Designing a minibinder against a GatB/YqeY domain protein

A proline, with its rigid, nonpolar ring, stands in a loop between helices of the target, a GatB/YqeY domain-containing protein from Sulfurimonas sp. A 71-residue minibinder lays two helices against this loop and the helices on either side. All structures and binding effects described here are computed, and none is measured.

Target sequence: MLLRETINQDVKTAMKAKDTKKRDALRLLTSAFKQIEVDERKELSDEDVIKIIQKQVKSRNDSIVQYKVAGRDDLMQVELDEIAFYMPYLPAQMSDEELSSAVSAIIQEVG

Starting binder: SLSLEERRRLYDAALAKAIELLKAIGDRSLREKGIDTPAVRAIVEDWLEENIRKARAILIDHYGADVVLNQ

Predicted structure:
Amino acid sequence: MLLRETINQDVKTAMKAKDTKKRDALRLLTSAFKQIEVDERKELSDEDVIKIIQKQVKSRNDSIVQYKVAGRDDLMQVELDEIAFYMPYLPAQMSDEELSSAVSAIIQEVG
Amino acid sequence: SLSLEERRRLYDAALAKAIELLKAIGDRSLREKGIDTPAVRAIVEDWLEENIRKARAILIDHYGADVVLNQ
Repeated sequence: MLLRETINQDVKTAMKAKDTKKRDALRLLTSAFKQIEVDERKELSDEDVIKIIQKQVKSRNDSIVQYKVAGRDDLMQVELDEIAFYMPYLPAQMSDEELSSAVSAIIQEVG
Repeated sequence: SLSLEERRRLYDAALAKAIELLKAIGDRSLREKGIDTPAVRAIVEDWLEENIRKARAILIDHYGADVVLNQ
């Protein structure tokens, strides 16, 4: 099953469960898919969908940095919640900091 | 204080563990998220290669560049 269809189904599931935060966050993704599909006049592959989701997560991480500097923890939490809804659809992700920490732990284990 | 032979052994062990960890993360991503298609698998394979290279660089920096000479 295409990833896009999985996301569309999860919007329906969130709607039936009255999970409005998840529903609205996922609708932002499906709206982006439709807009890009129209603008580029092509069907989106799973690779295309993943790239769009990665961009949405990156944009939200950038916003989090700004909201943290501004002391807007309320807005920062909105971005964090949306990222959490998006992460299950992404393949393996690891920041340089996470990788460095994991390798450091291995160094400590090995000696 | 450690000899080259000892540092090389530790480097090899640490690299093997790092590769195993990264492979496990990639495999879990494909299985648990239900997104195992040829296109997504290619993305995960590229992710794996990039992160192995980065992990290797960290390990070389820690154990010394001489552990990989003549390889």

Every swap is made in the binder, and each mutant is built from and compared with the current lead, initially the starting design.

1. Q: What do p.Leu10Lys and p.Ile35Lys do together? A: Predicted binding is essentially unchanged. In helix 1, Lys10 still touches target Val110 and Gly111, plausibly through its hydrocarbon stem. In the binder's loop, residue 35 trades contact with target Pro91, that loop proline, for a hydrogen bond to the backbone of target Tyr89.

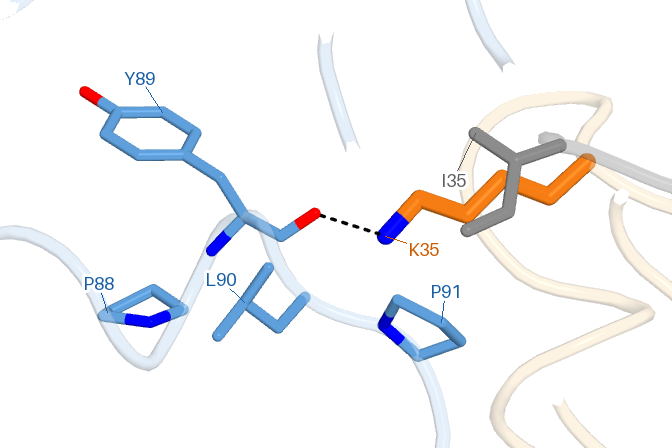
The p.Ile35Lys swap near target Tyr89 and Pro91, with the old binder overlaid on the new pose, the old side chain gray, the new one orange and target residues blue. Dashes in these pictures mark polar contacts in a single prediction; only those that persist from model to model count as bonds in the text.

2. Q: How does helix 1 respond to p.Lys17Glu and p.Leu21Val? A: The mutant is predicted to bind about as tightly as the lead. Residue 17 loses its salt bridge to target Glu109 and puts a like charge beside it, while residue 21 still only grazes target Ile106. The bridge seems dispensable, though a new contact between binder Trp47 and target Met94 may help compensate.

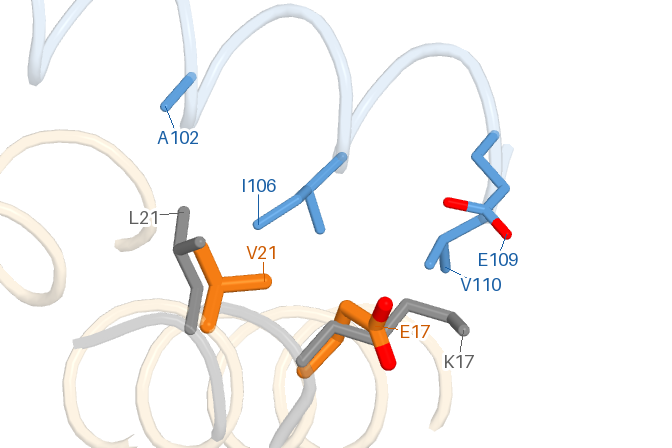
The p.Lys17Glu and p.Leu21Val swaps with target Ala102, Ile106, Glu109 and Val110.

3. Q: What follows from p.Asn51Met and p.Ile58Ala in helix 2? A: Predicted binding hardly moves. Met51 only skims target Leu99, which asparagine rested against, and Ala58 gives up most of isoleucine's contact with target Ser100 and Val103. Binder Ile25 and Trp47 meanwhile meet target Met94, perhaps balancing the losses.

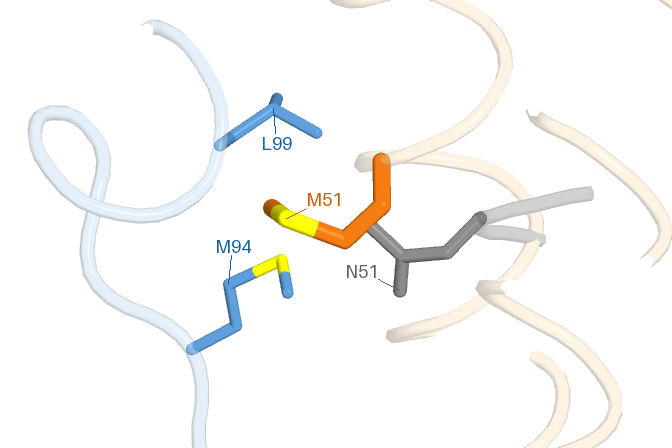
The p.Asn51Met swap beside target Met94 and Leu99.

4. Q: What about p.Ala39Gly with p.Ile52Thr, also in helix 2? A: This mutant is expected to be a stronger binder and becomes the current lead. Without its methyl group, residue 39 scarcely reaches target Glu47, while binder Ile43 gains contact with target Ile50. Residue 52 has no consistent target contact before or after. Glycine may let this end of the helix settle closer, but neither swap is tested alone.

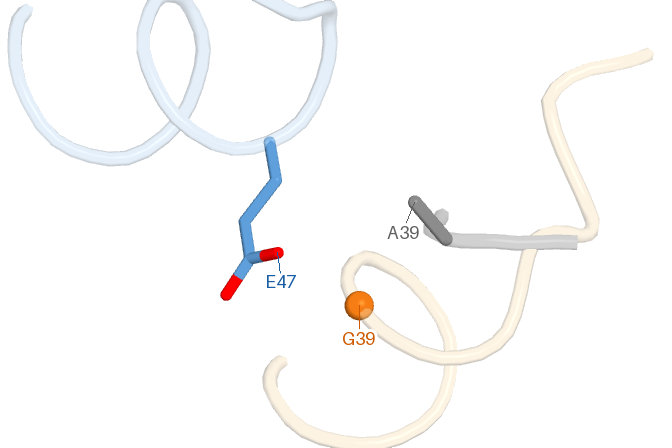
The p.Ala39Gly swap opposite target Glu47.

5. Q: How do p.Ser29Phe and p.Lys54Leu fare? A: Predicted binding is reduced. Phe29, in helix 1, spreads over target Tyr89, Leu90 and Pro91 but cannot make serine's hydrogen bond to the backbone of target Ala92. Leu54, in helix 2, keeps contact with target Leu99 but loses the salt bridge to Asp96. Either missing polar link could be responsible.

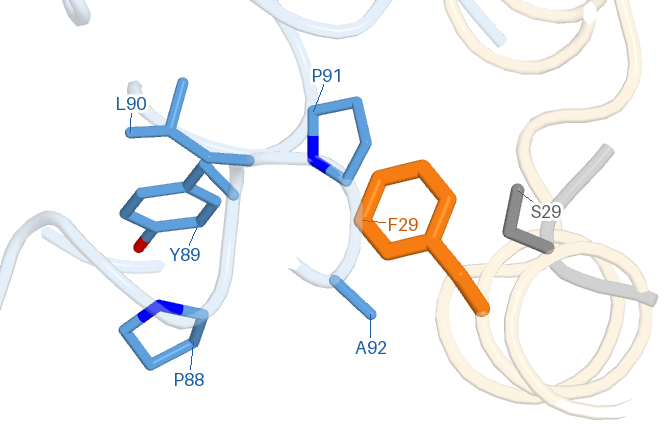
The p.Ser29Phe swap along the target stretch from Pro88 to Ala92.

6. Q: And if p.Leu21Ile accompanies p.Ser29Ala? A: The mutant is predicted to bind more weakly. Ile21 sits more snugly against target Ile106, but Ala29 retains only the contact with target Pro91. Both replacements of Ser29 lose the hydrogen bond to target Ala92, suggesting that a small hydroxyl-bearing side chain suits this exposed backbone.

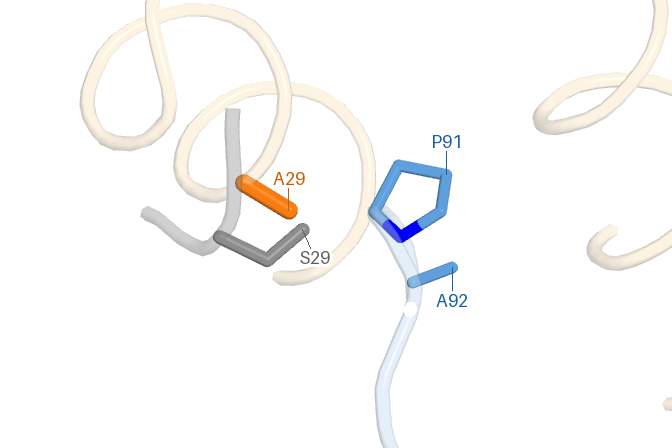
The p.Ser29Ala swap beside target Pro91 and Ala92.

7. Q: What is the effect of p.Ala18Tyr and p.Tyr63Arg? A: A far weaker binder is expected. The pose shifts, with Tyr18 of helix 1 against target Met94 and Ala102, and binder Lys17 parted from target Ile106 and Glu109. Arg63, in helix 2, makes no lasting contact where tyrosine hydrogen-bonded to the backbone of target Gly111. The bulky ring at 18 may wedge the helix out of place, though the arginine could contribute.

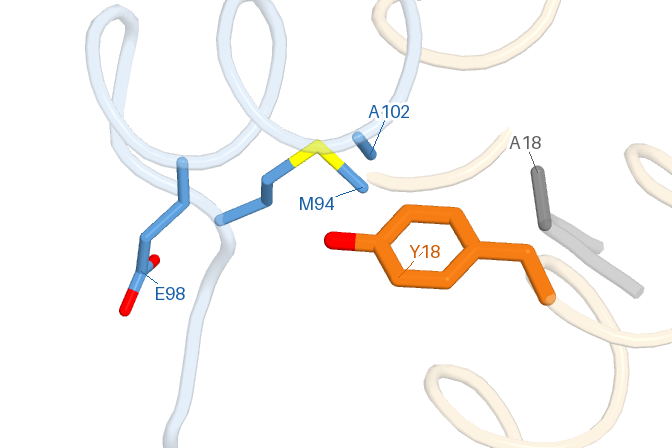
The p.Ala18Tyr swap near target Met94, Glu98 and Ala102, with the old binder overlaid on the new pose.

8. Q: Where do p.Leu10Ile and p.Ile58Val leave the design? A: Predicted binding stays about level. Ile10 meets target Val110 just as leucine does, and the shorter Val58 keeps target Val103 while letting go of Ser100. Similar nonpolar side chains appear interchangeable at these spots.

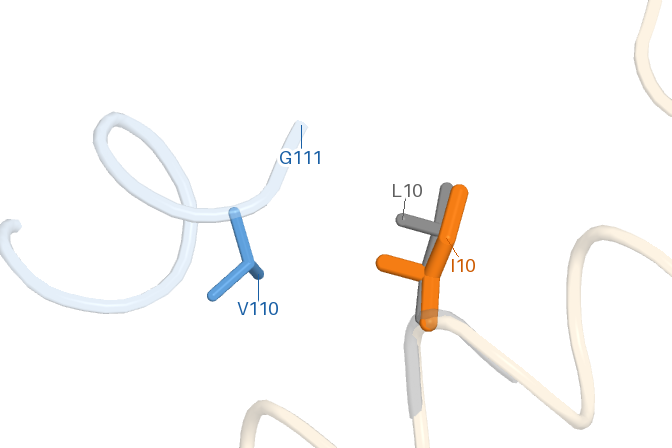
The p.Leu10Ile swap with target Val110 and Gly111.

9. Q: What happens with p.Ala55Glu and p.Leu59Gly in helix 2? A: Predicted binding is greatly reduced, and the mutant cannot be placed reliably on the target. In the lead, Ala55 lightly touches target Leu99 and Val103, and Leu59 covers target Val103 and Ile107. Aiming a charge at this greasy surface and removing a leucine from it could each be costly, and glycine may also loosen the helix.

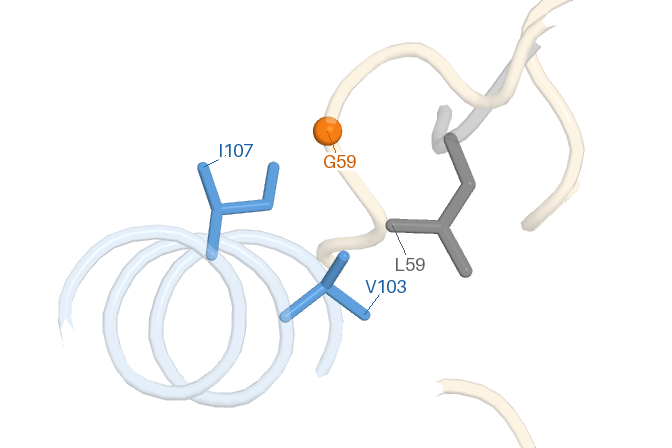
The p.Leu59Gly swap near target Val103 and Ile107, with the mutant overlaid on the earlier design's pose.

10. Q: How does p.Gly39Ala combine with p.Ile58Trp? A: The pair is predicted to bind more weakly. Ala39 regains contact with target Glu47, and Trp58 extends beyond target Ser100 and Val103 to Asp96 and Leu99. The wider contact does not explain the decline, though either larger side chain might hinder close seating of helix 2.

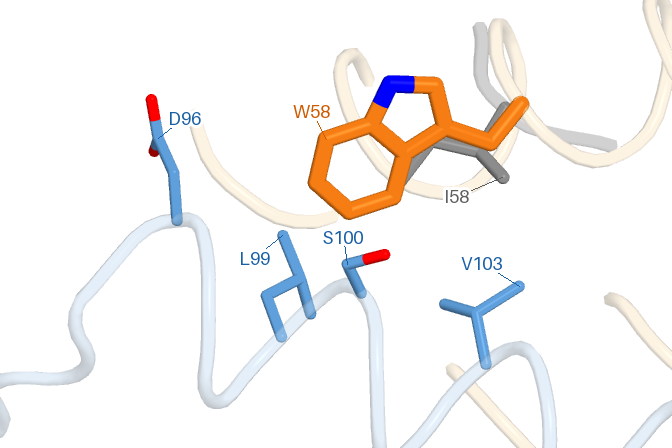
The p.Ile58Trp swap over target Asp96, Leu99, Ser100 and Val103.

11. Q: What comes of p.Ala14Leu and p.Ala18Glu in helix 1? A: There is little change in predicted binding. Both alanines only brush the target, whereas Leu14 engages target Ile106, Ile107 and Val110, and Glu18 reaches target Val103. These gains may be offset as binder Lys17 loses contacts and binder Tyr63 loses its hydrogen bond. Position 18 apparently has room for a flexible side chain.

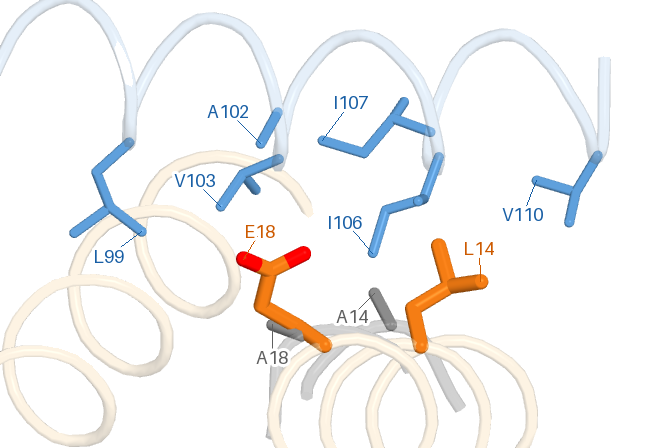
The p.Ala14Leu and p.Ala18Glu swaps facing target Val103, Ile106, Ile107 and Val110.

12. Q: What of p.Ala14Gly paired with p.His62Phe? A: Predicted binding is much the same. Gly14, like alanine, grazes target Ile106 and Val110, and Phe62 in helix 2 replaces one ring with another against target Ile107. Binder Tyr63 again loses its hydrogen bond to target Gly111, so that bond seems optional.

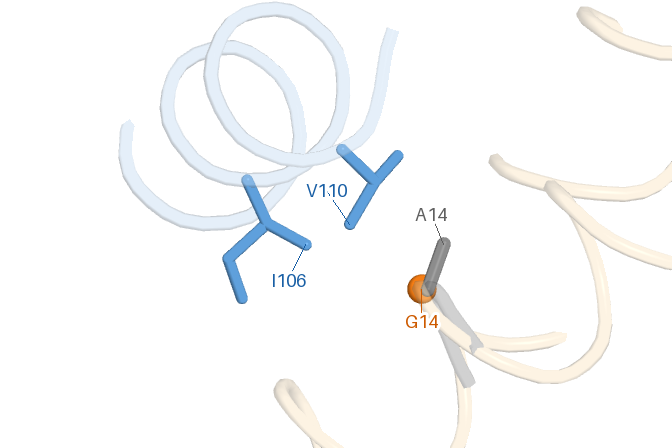
The p.Ala14Gly swap beside target Ile106 and Val110.

13. Q: How do p.Ile25Ala and p.Lys54Trp compare with the lead? A: This mutant is expected to be a weaker binder. Residue 25, in helix 1, has only marginal contact with target Met94 either way. Trp54 still lies against target Leu99 but cannot form a salt bridge with Asp96. Together with the earlier leucine, this suggests that the charge of Lys54 matters, although both mutants carry a second swap.

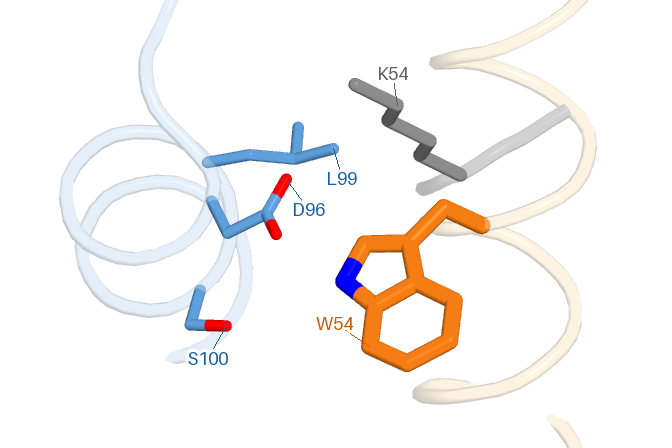
The p.Lys54Trp swap near target Asp96, Leu99 and Ser100.

14. Q: Suppose p.Gly39Arg is joined to p.Ile58Trp? A: Predicted binding is reduced. Arg39 touches target Glu47 without forming a salt bridge, and Trp58 again spans target Asp96 to Val103. Binder Ile43 loses contact with target Ile50 and Lys51, consistent with a long side chain at 39 propping the helices apart, although the tryptophan may share the blame.

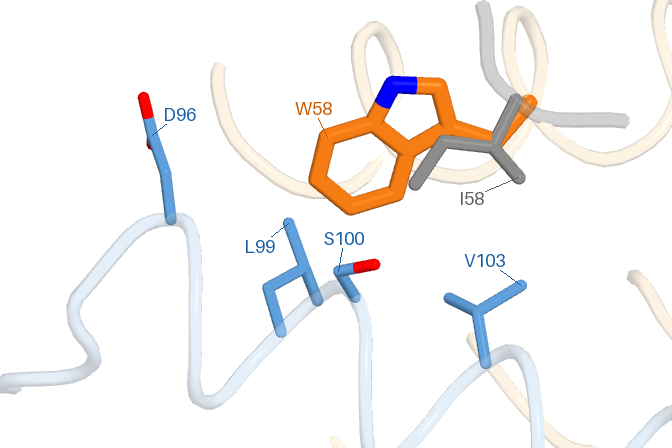
The p.Ile58Trp swap with target Asp96, Leu99, Ser100 and Val103.

15. Q: And p.Gly39Ala with p.Ile58Gln? A: Weaker binding is predicted. Ala39 meets target Glu47, while Gln58 keeps contact with target Val103 and adds hydrogen bonds to Ser104 and the backbone of Ser100. Such bonds may merely replace those made to water. The loss of Gly39 is another candidate, as it recurs in mutants with different residues at 58.

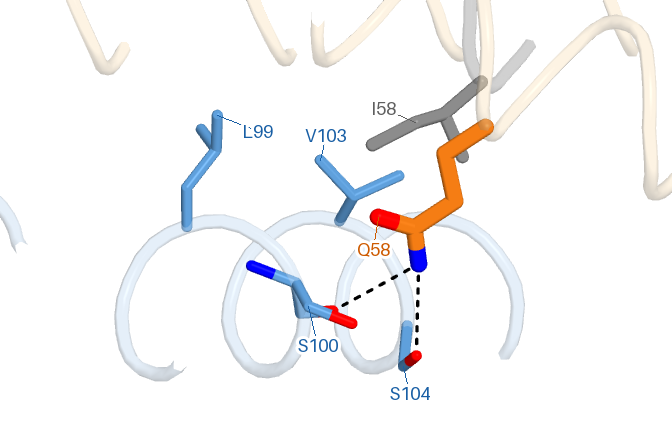
The p.Ile58Gln swap among target Ser100, Val103 and Ser104.

16. Q: What results from p.Gly26Arg and p.Val40Ala? A: The mutant is predicted to bind more weakly. In helix 1, Gly26 just reaches target Ala92, while Arg26 finds no stable partner. In helix 2, Val40 nestles against target Glu47 and Ile50, but alanine retains only a faint touch on Ile50. Lost nonpolar packing is the likelier cause.

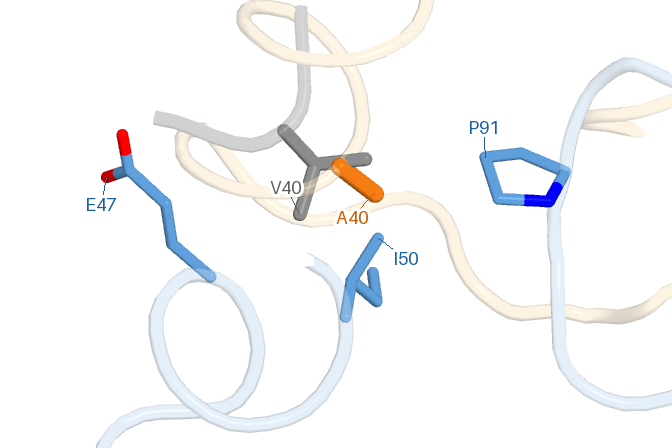
The p.Val40Ala swap near target Glu47, Ile50 and Pro91.

17. Q: How does the design take p.Gly39Val and p.Asn51Phe? A: Predicted binding falls. Val39 presses against target Glu47, and Phe51 adds target Met94 and Ser95 to the Leu99 contact. Binder Ile43 shifts from target Lys51 to Gln54, hinting that helix 2 is reseated. Every mutant that enlarges Gly39 so far does worse, though always alongside another swap.

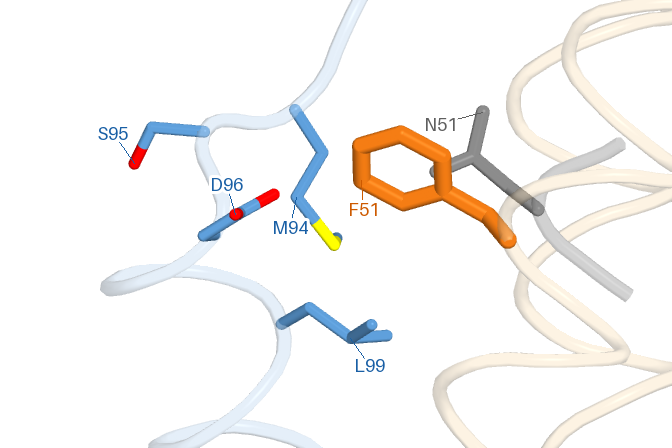
The p.Asn51Phe swap beside target Met94, Ser95 and Leu99.

18. Q: What do p.Lys33Met and p.Ala55Lys bring? A: A much weaker binder is expected, with no dependable bound arrangement. In the lead, Lys33 of helix 1 hydrogen-bonds to the backbone of target Pro88 and lies along Leu90 and Pro91. Methionine cannot donate that bond. Lys55, like the earlier glutamate, would point a charge toward target Leu99 and Val103, suggesting that this patch disfavors either sign.

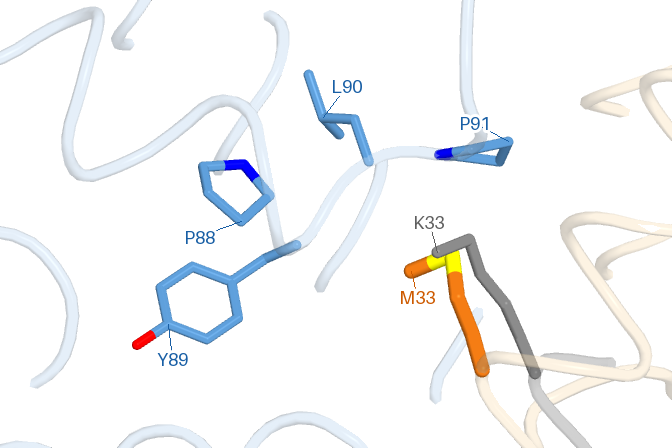
The p.Lys33Met swap by the target stretch from Pro88 to Pro91.

19. Q: What about p.Lys33Leu with p.Ala55Val? A: This mutant is predicted to bind more tightly and becomes the current lead. Leu33 gives up the backbone hydrogen bond and rests against target Tyr89 and Pro91, while Val55 firms up alanine's light contact with target Leu99 and Val103. Binder Ile35 also gains target Leu3 and Asp46. Both swaps match nonpolar surfaces, so either may help. Since the hydrogen bond at 33 proves expendable here, the previous mutant's decline more likely stems from Lys55.

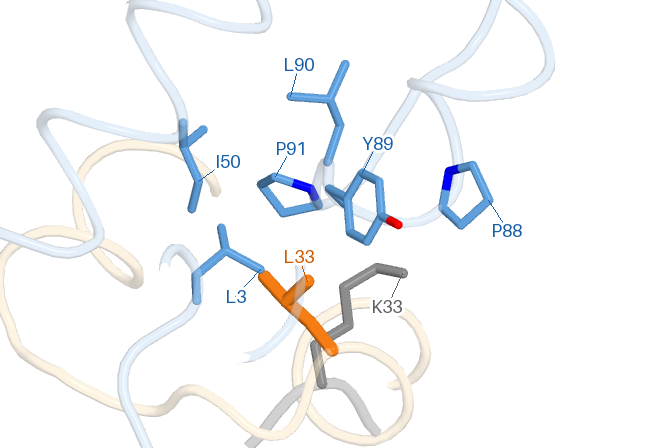
The p.Lys33Leu swap with target Leu3, Ile50, Tyr89 and Pro91.

The best design overall carries p.Lys33Leu, p.Ala39Gly, p.Ile52Thr and p.Ala55Val. It is expected to be a far stronger binder than the starting design, and its interface is modelled with confidence.

Final binder: SLSLEERRRLYDAALAKAIELLKAIGDRSLRELGIDTPGVRAIVEDWLEENTRKVRAILIDHYGADVVLNQ

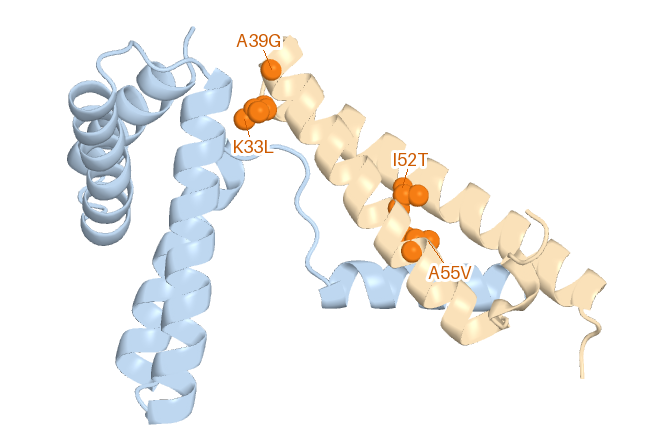
The final complex, with the target pale blue, the binder pale orange and side chains that differ from the start shown as orange spheres.

Because the swaps come in pairs, this target's preferences at single positions are inferences. Along target Leu99, Val103 and Ile107, the predictions favor nonpolar cover from binder Val55 and Leu59, with no charge at 55. Beside them, binder Lys54 supplies a positive partner for target Asp96. At the target's Pro91 loop, they favor leucine at binder 33 and a serine at 29 that can hydrogen-bond to the Ala92 backbone. Binder Val44 and Trp47 also meet this loop but are never varied. Against target Glu47 and Ile50, the favored arrangement is glycine at binder 39, with Val40 and Ile43 providing the packing.

Binder positions 10, 14, 17 and 62 appear more forgiving, and 58 accepts smaller nonpolar residues. The predictions argue against enlarging 39, trimming 40 or 59, removing the polar groups at 29 and 54, or adding bulky rings at 18, 51 and 58. They favor side chains that fit the local size and chemistry over those that simply touch more of the target.